The target was a PPC domain-containing protein from Bacillota.

Target sequence: MEYKRFDQTIVLRVQRGEELLTSIQKVAEAENIFLASVTGIGACDEVKLGFYQLSTHEYNESVYQEDLELTSLVGNITEKDQAYYGHFHATFGREDNSVIGGHLVSARVSVTGEIIIQCLPGQVNRQADQETGINLLSFE

Starting binder sequence: NEELDEILKALRAFKKALKDPDATAAEVRQAYRDLEIAMWDIQSKLEPPIRKLLDLLNEKVAAIQAGGSGELDDAEVDEAVSEAEEAIIEYFNQ

The predicted pose of the binder on its target:
Amino acid sequence: MEYKRFDQTIVLRVQRGEELLTSIQKVAEAENIFLASVTGIGACDEVKLGFYQLSTHEYNESVYQEDLELTSLVGNITEKDQAYYGHFHATFGREDNSVIGGHLVSARVSVTGEIIIQCLPGQVNRQADQETGINLLSFE
Amino acid sequence: NEELDEILKALRAFKKALKDPDATAAEVRQAYRDLEIAMWDIQSKLEPPIRKLLDLLNEKVAAIQAGGSGELDDAEVDEAVSEAEEAIIEYFNQ
Repeated sequence: MEYKRFDQTIVLRVQRGEELLTSIQKVAEAENIFLASVTGIGACDEVKLGFYQLSTHEYNESVYQEDLELTSLVGNITEKDQAYYGHFHATFGREDNSVIGGHLVSARVSVTGEIIIQCLPGQVNRQADQETGINLLSFE
Repeated sequence: NEELDEILKALRAFKKALKDPDATAAEVRQAYRDLEIAMWDIQSKLEPPIRKLLDLLNEKVAAIQAGGSGELDDAEVDEAVSEAEEAIIEYFNQ
């Protein structure tokens, strides 16, 4: 991967064979980023999506091994227990232009990933919520 | 100048955290984040000296996580902080 910082914005190119979310985490840790908005596009060939079942507090995960257009990556960087916490959702176009999407678990880049990280001043934590079983944003 | 004073206060706090053998990684990261917030609107104008400070932060954190005392070269810390201080003061004297 390769990246450049412009003020409070980072432009990141993820290389073929690299994983999107770990690449974003590596940049955020190297630049000491713990509050940011993240968007991106690209092309992937191995994608794991999740769907959270609220009734069971379980993630149902699906793996897709095919050529996929990353039509949207949207997420944020916050922190939990004084460490990086990334939360990402994504949509992908299949060869027939049908769309799949959900909570992004992992995505391997097949051509390129083009990511913008927009940093914000401040600090927002995550806190586990007993009712939902999800790590919610915390403003305390 | 109140803005300059707040930035220099944050810079001195970060220098202290870099030199503190008992500092945790979280404490050193927080001191840098406080500096970054204080400099939010000007840090892009000062990228070379600020990059050196970020490199020292990452070195300190790596040393702490490796289980050592988090030792940095005091002269290297002093030089990087002095260069940043001079650049900040010069920016406000324009």

All structures and outcomes here were computed rather than measured, with each effect judged by comparing predicted interfaces.

The first trial made the mutation D34N in helix 2 of the binder, where the aspartate had no lasting contact with the target. With D34N introduced, the predicted affinity held steady, and the starting sequence remained the working design. The asparagine also stayed clear of the target, which probably explains why the lost charge mattered little.

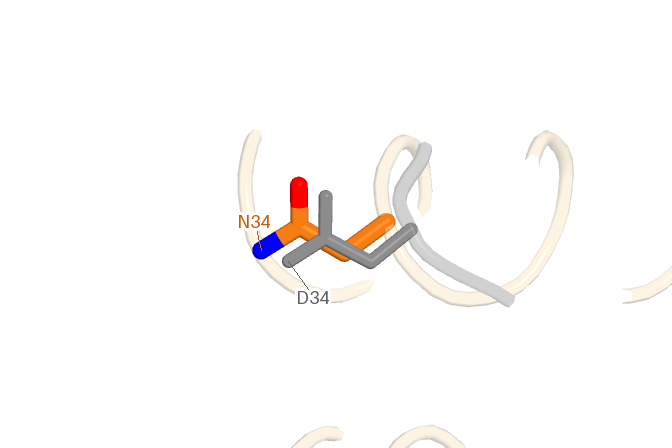
The D34N site, with no target residue near enough to draw; close-ups show the old side chain in gray, the new one in orange and target residues in blue. Dashes in these pictures mark polar contacts in a single prediction; some don't hold up in repeat predictions, and the text doesn't count them.

Trial 2 introduced W40H in the loop after helix 2. The tryptophan had lain against the target's Q8, C119, L120 and P121, with a backbone hydrogen bond to Q8. Predicted binding deteriorated, and the mutation was dropped. The variant could not be placed reliably on the target, perhaps because histidine is too small and polar to cover this largely nonpolar patch.

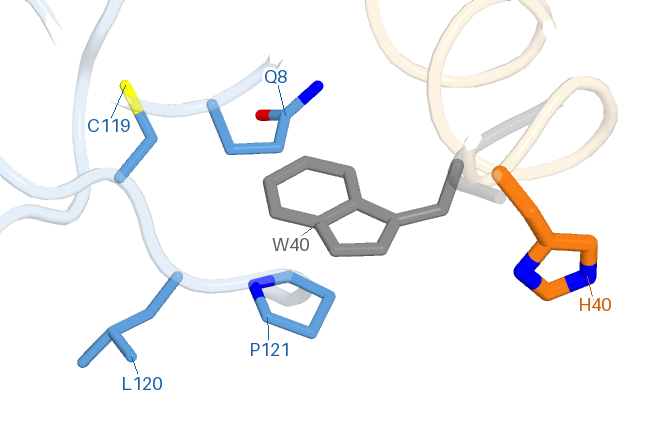
W40H with target residues Q8, C119, L120 and P121.

In trial 3, E36Q replaced a helix 2 glutamate that formed a salt bridge with the target's R5. By the model's reckoning, the variant was a stronger binder, and it became the working design. The glutamine hydrogen-bonded to the target's N32 and to the backbone of its E31, while binder Q30 lost a hydrogen bond to target Q123. With the acidic E31 nearby, a neutral amide may have suited the site better than a carboxylate, even at the price of a salt bridge.

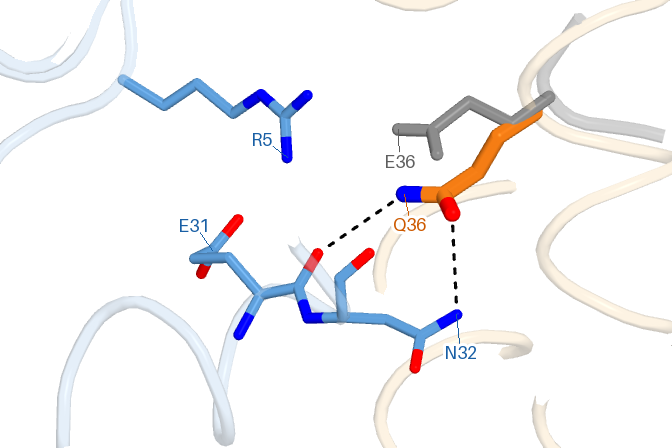
E36Q with target residues R5, E31 and N32.

Trial 4 combined L4K in helix 1 with Q65K in helix 3, at positions that made no regular contact with the target. Per the model, the pair probably enhanced recognition, and both mutations were carried forward. Neither lysine engaged the target, although binder S44 exchanged its packing against target D7 for a backbone hydrogen bond. The contacts offered no clear explanation, and neither mutation could be credited separately.

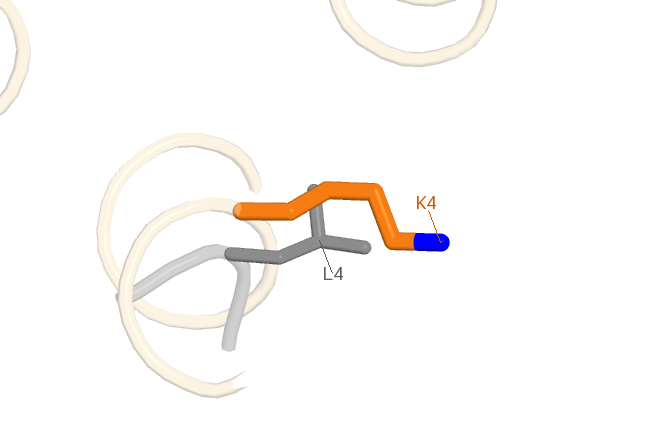
The L4K site, with no target residue near enough to draw.

Trial 5 paired S44G in the loop with N58D in helix 3. The serine had hydrogen-bonded to the target's D7, while the asparagine rested against the target's A30 and bonded to its backbone. With both introduced, the predicted affinity fell sharply, and the pair was discarded. G44 only grazed D7, D58 left the interface, and binder R29 lost its backbone hydrogen bond to target N32. Glycine has no hydroxyl and aspartate cannot donate a hydrogen bond as an amide does, so either change could have contributed.

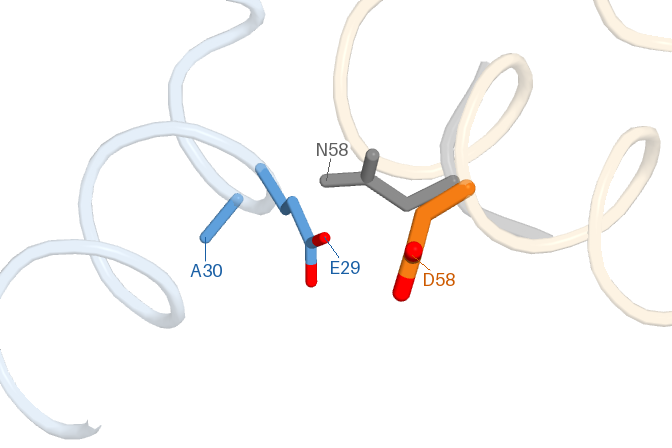
N58D with target residues E29 and A30.

Trial 6 made A26L in helix 2, where the alanine touched the target's Q82. Predicted binding improved, and the leucine joined the working design. It kept the contact with Q82 and reached target F34, against which binder Q30 now also settled. Better coverage of the aromatic ring was the likely benefit. Binder Q36 meanwhile lost its hydrogen bonds and N58 its packing against target A30, so these were apparently dispensable.

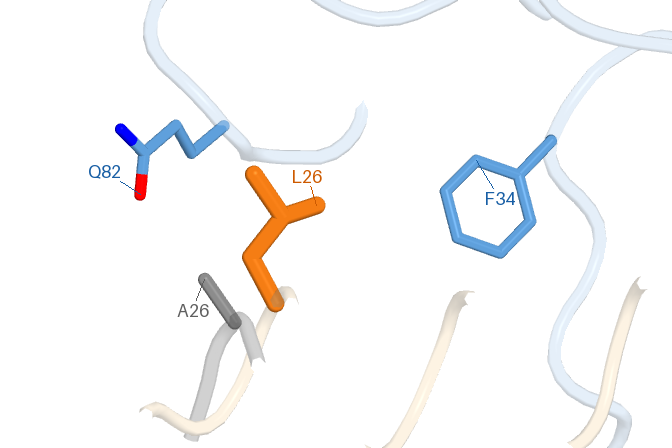
A26L with target residues F34 and Q82.

In trial 7, L26M replaced the leucine that lay against the target's F34 and Q82. By the model's reckoning, the variant bound about as well as the working design, which kept its leucine. Methionine reached the same residues, suggesting that nonpolar bulk mattered more here than exact shape. Among the accompanying shifts, binder Q30 left F34, and binder R33 traded its hydrogen bond to target Q123 for bonds to the backbone of L120 and G122.

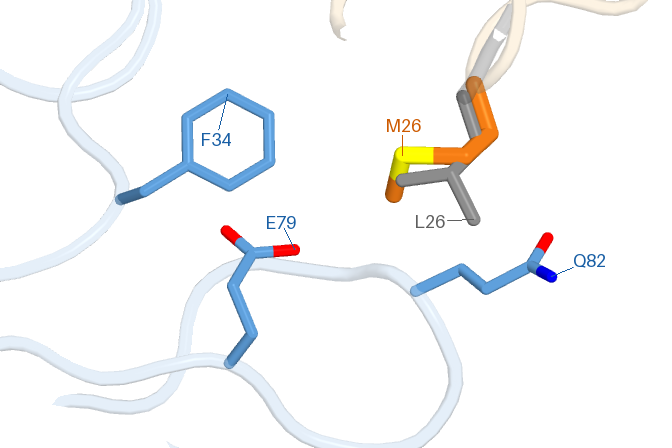
L26M with target residues F34, E79 and Q82.

Trial 8 introduced P48A in helix 3, at a proline that did not normally touch the target. Per the model, this probably impaired recognition, and the proline was retained. The alanine made no contact either, but binder W40 lost its backbone hydrogen bond to target Q8, while binder Q36 regained a bond to target N32. Proline restricts the backbone and may have helped to position the preceding loop.

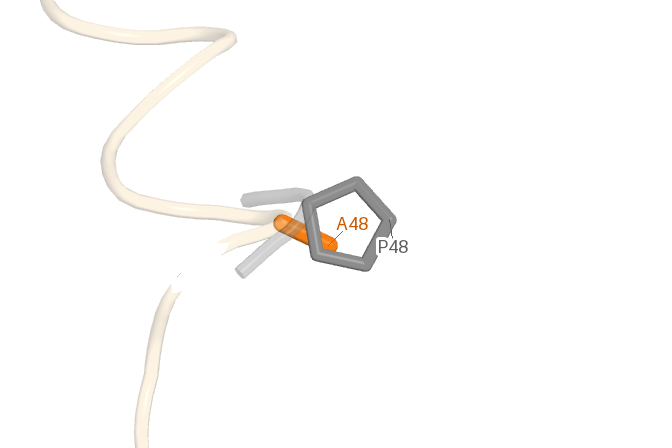
The P48A site, with no target residue near enough to draw.

Trial 9 combined Q30N and Q36A in helix 2. Q30 had leaned on the target's F34 and hydrogen-bonded to its Q123, whereas Q36 only brushed the target's R5, Q8, E31 and N32. With the pair introduced, the predicted affinity fell steeply, and neither was kept. N30 scarcely reached Q123, A36 had no stable contact, and binder R29 and S44 lost backbone hydrogen bonds. Shorter side chains plausibly failed to span the gap, though the loss could not be apportioned between them.

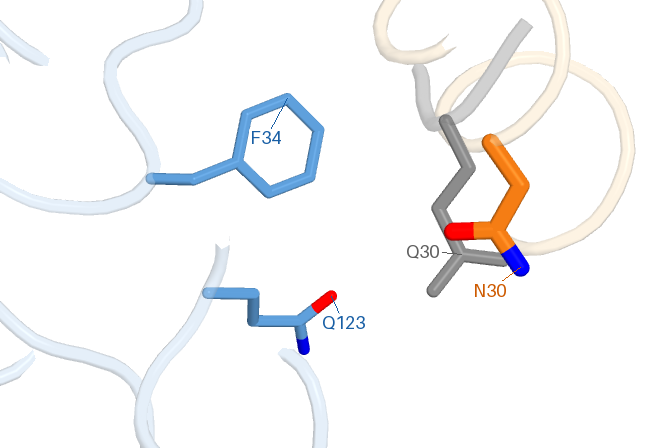
Q30N with target residues F34 and Q123.

Trial 10 made L57Y in helix 3, where the leucine sat against the target's N32. Predicted binding deteriorated greatly, and the leucine stayed. Tyrosine still touched N32, but binder R29 lost its backbone hydrogen bond to that residue, and binder Q30 and I37 parted from target F34 and P121, respectively. New contacts, including a salt bridge from binder R33 to target E79, did not compensate. The larger ring may have nudged helix 2 out of its preferred seat.

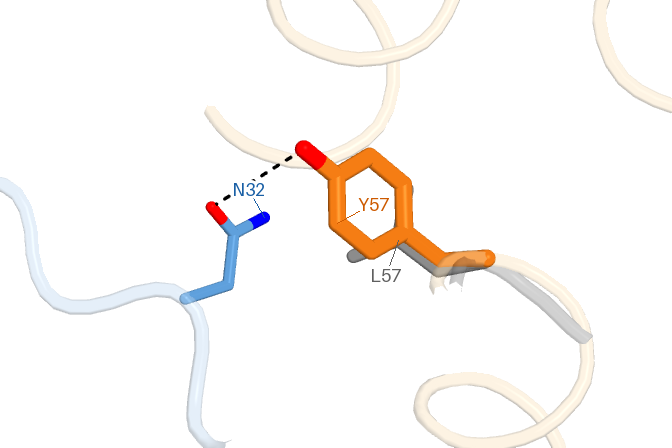
L57Y with target residue N32.

In trial 11, Q43M replaced a loop glutamine that hydrogen-bonded to the target's Q8 and made a backbone hydrogen bond with its D7. By the model's reckoning, the variant was a weaker binder, and it was set aside. Methionine made only a glancing contact with Q8, and binder S44 also lost its backbone bond to D7. This polar edge of the target probably called for an amide, whose hydrogen bonding a thioether could not reproduce.

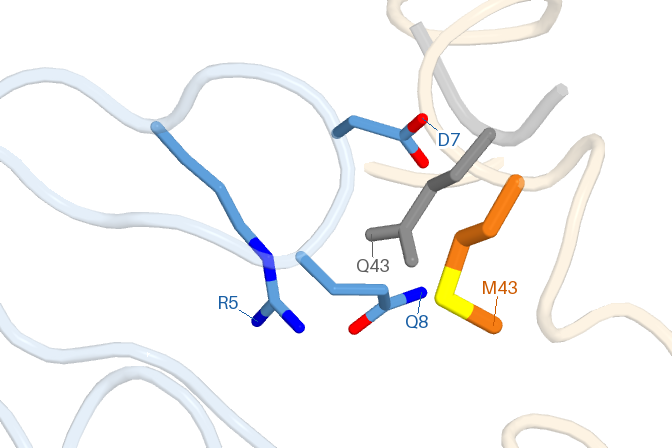
Q43M with target residues R5, D7 and Q8.

Trial 12 introduced R29E in helix 2. The arginine had lain across the target's N32 and F34, hydrogen-bonded to N32 and formed a salt bridge with the target's E79. Per the model, the mutation probably impaired recognition severely, and it was rejected. Glutamate kept only a faint contact with N32, and although binder R33 took up a salt bridge with E79, it lost its bond to target Q123. The likely cause was the loss of a long hydrogen-bond donor, compounded by a negative charge near E79.

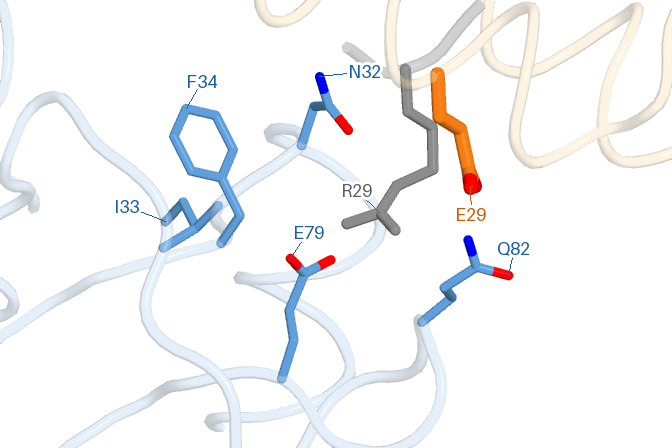
R29E with target residues N32, I33, F34, E79 and Q82.

Trial 13 paired W40Q with L57E, replacing the loop tryptophan that covered the target's Q8, C119, L120 and P121 and the helix 3 leucine beside the target's N32. With both introduced, the predicted affinity fell a long way, and the working design was unchanged. No trustworthy bound arrangement emerged. Both mutations put polar groups in place of nonpolar surface. The result agreed with W40H, but the share due to L57E remained unknown.

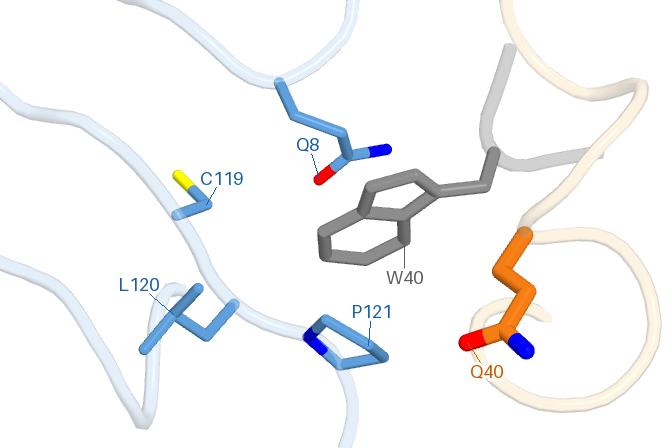
W40Q with target residues Q8, C119, L120 and P121.

Trial 14 combined L26A and Y32W in helix 2, where the leucine touched the target's F34 and Q82 and the tyrosine touched its N32. Predicted binding deteriorated markedly, and both mutations were dropped. A26 hardly reached Q82, W32 only skimmed target E31 and N32, and binder R29, Q30 and I37 each lost an interaction. Undoing the favorable A26L probably accounted for part of the decline. The bulkier indole may have added to it, but was never tested alone.

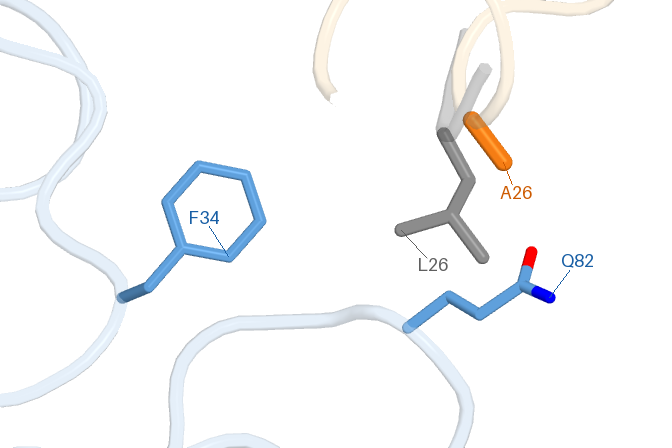
L26A with target residues F34 and Q82.

Trial 15 placed I42P and S44P in the loop, where the isoleucine lightly touched the target's D7 and the serine hydrogen-bonded to it. By the model's reckoning, the variant was a far weaker binder, and it was not adopted. Neither proline held contact with the target, and binder Q43, between them, lost its hydrogen bond to target Q8. Proline lacks a backbone NH and limits the turns a chain can take, so the pair probably both removed donors and reshaped the loop.

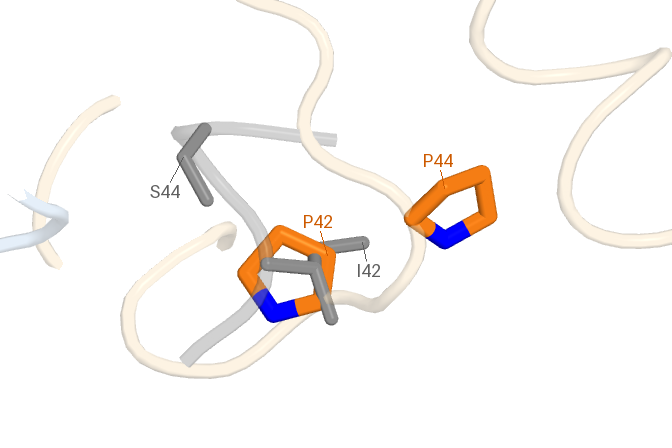
S44P and I42P, with the old binder laid onto the new pose and no target residue near enough to draw.

Trial 16 made Q36K, at the helix 2 glutamine that loosely bordered the target's R5, Q8, E31 and N32. Per the model, this probably impaired recognition, and the glutamine was kept. The lysine lay close to the positively charged R5, as did binder R51, suggesting repulsion. Since glutamate had also fared worse than glutamine, this site between a basic and an acidic target residue appeared to prefer a neutral side chain.

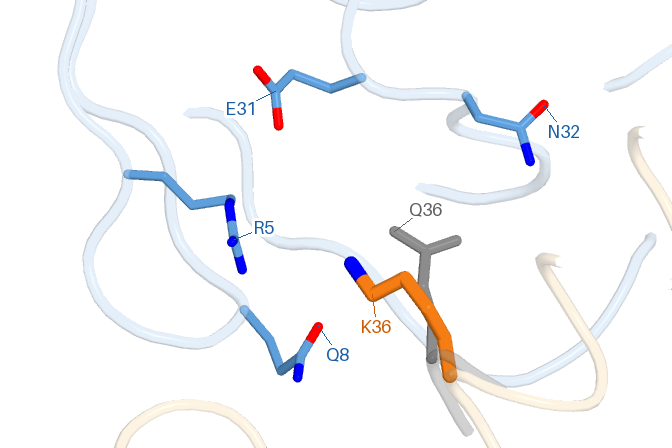
Q36K with target residues R5, Q8, E31 and N32.

In trial 17, R33Y replaced a helix 2 arginine that rested on the target's F34 and hydrogen-bonded to its Q123. With R33Y introduced, the predicted affinity held steady, and the working design retained its arginine. Tyrosine lay against F34 and Q123 and bonded to the backbone of target G122. Binder Q30 left F34, while Q36 recovered its hydrogen bonds. A broad side chain with a polar tip seemed to suffice here, with or without a charge.

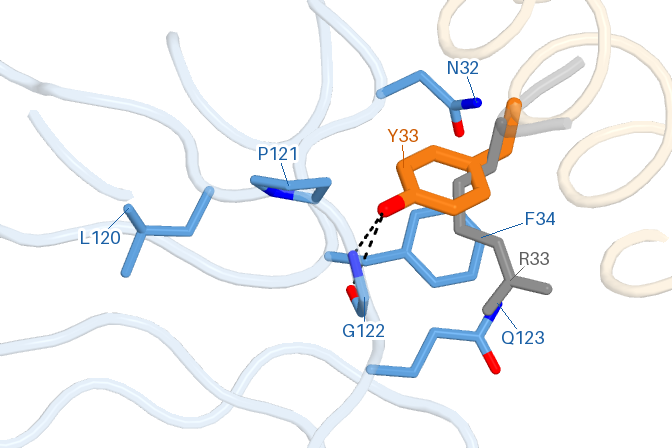
R33Y with target residues N32, F34, L120, P121, G122 and Q123.

The best design overall carried L4K, A26L, E36Q and Q65K. It was predicted to bind far better than the starting design, and its interface was modelled with confidence.

Final binder sequence: NEEKDEILKALRAFKKALKDPDATALEVRQAYRDLQIAMWDIQSKLEPPIRKLLDLLNEKVAAIKAGGSGELDDAEVDEAVSEAEEAIIEYFNQ

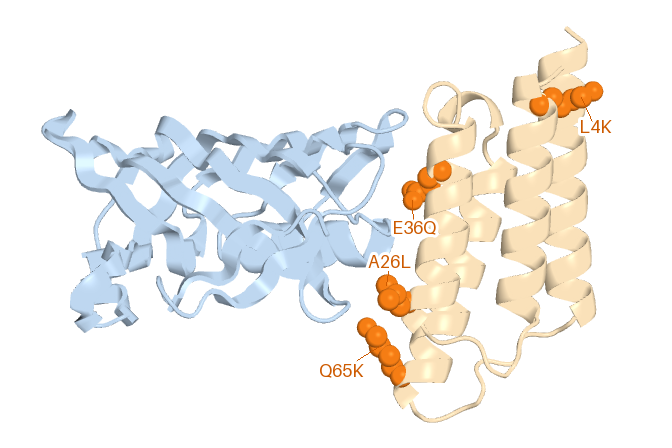
The whole final complex, with the target in pale blue, the binder in pale orange and the side chains that differ from the start as orange spheres.

For this target, the predictions favored a binder whose helix 2 covered the surface around target N32 and F34. That meant leucine or methionine at binder position 26, arginine at 29 to reach target E79, and arginine or tyrosine at 33. At 36, neutral glutamine was preferred to either charge. Binder Q30, Y32 and I37 completed this face, though none was tested alone.

In the loop, the predictions favored tryptophan at 40 over the target's C119, L120 and P121, followed by hydrogen-bonding residues, Q43 and probably S44, facing target D7 and Q8. In helix 3, they favored proline at 48 and the compact leucine at 57, while R51 and L54 met target E31 and N58 bonded to the backbone of target A30. The lysines at 4 and 65 helped as a pair, for reasons that remained unclear. The changes to avoid, as modelled, were a negative charge at 29, a positive charge near target R5, a smaller polar residue at 40, an aromatic ring at 57, and substitutions that stripped the loop of its hydrogen-bonding groups.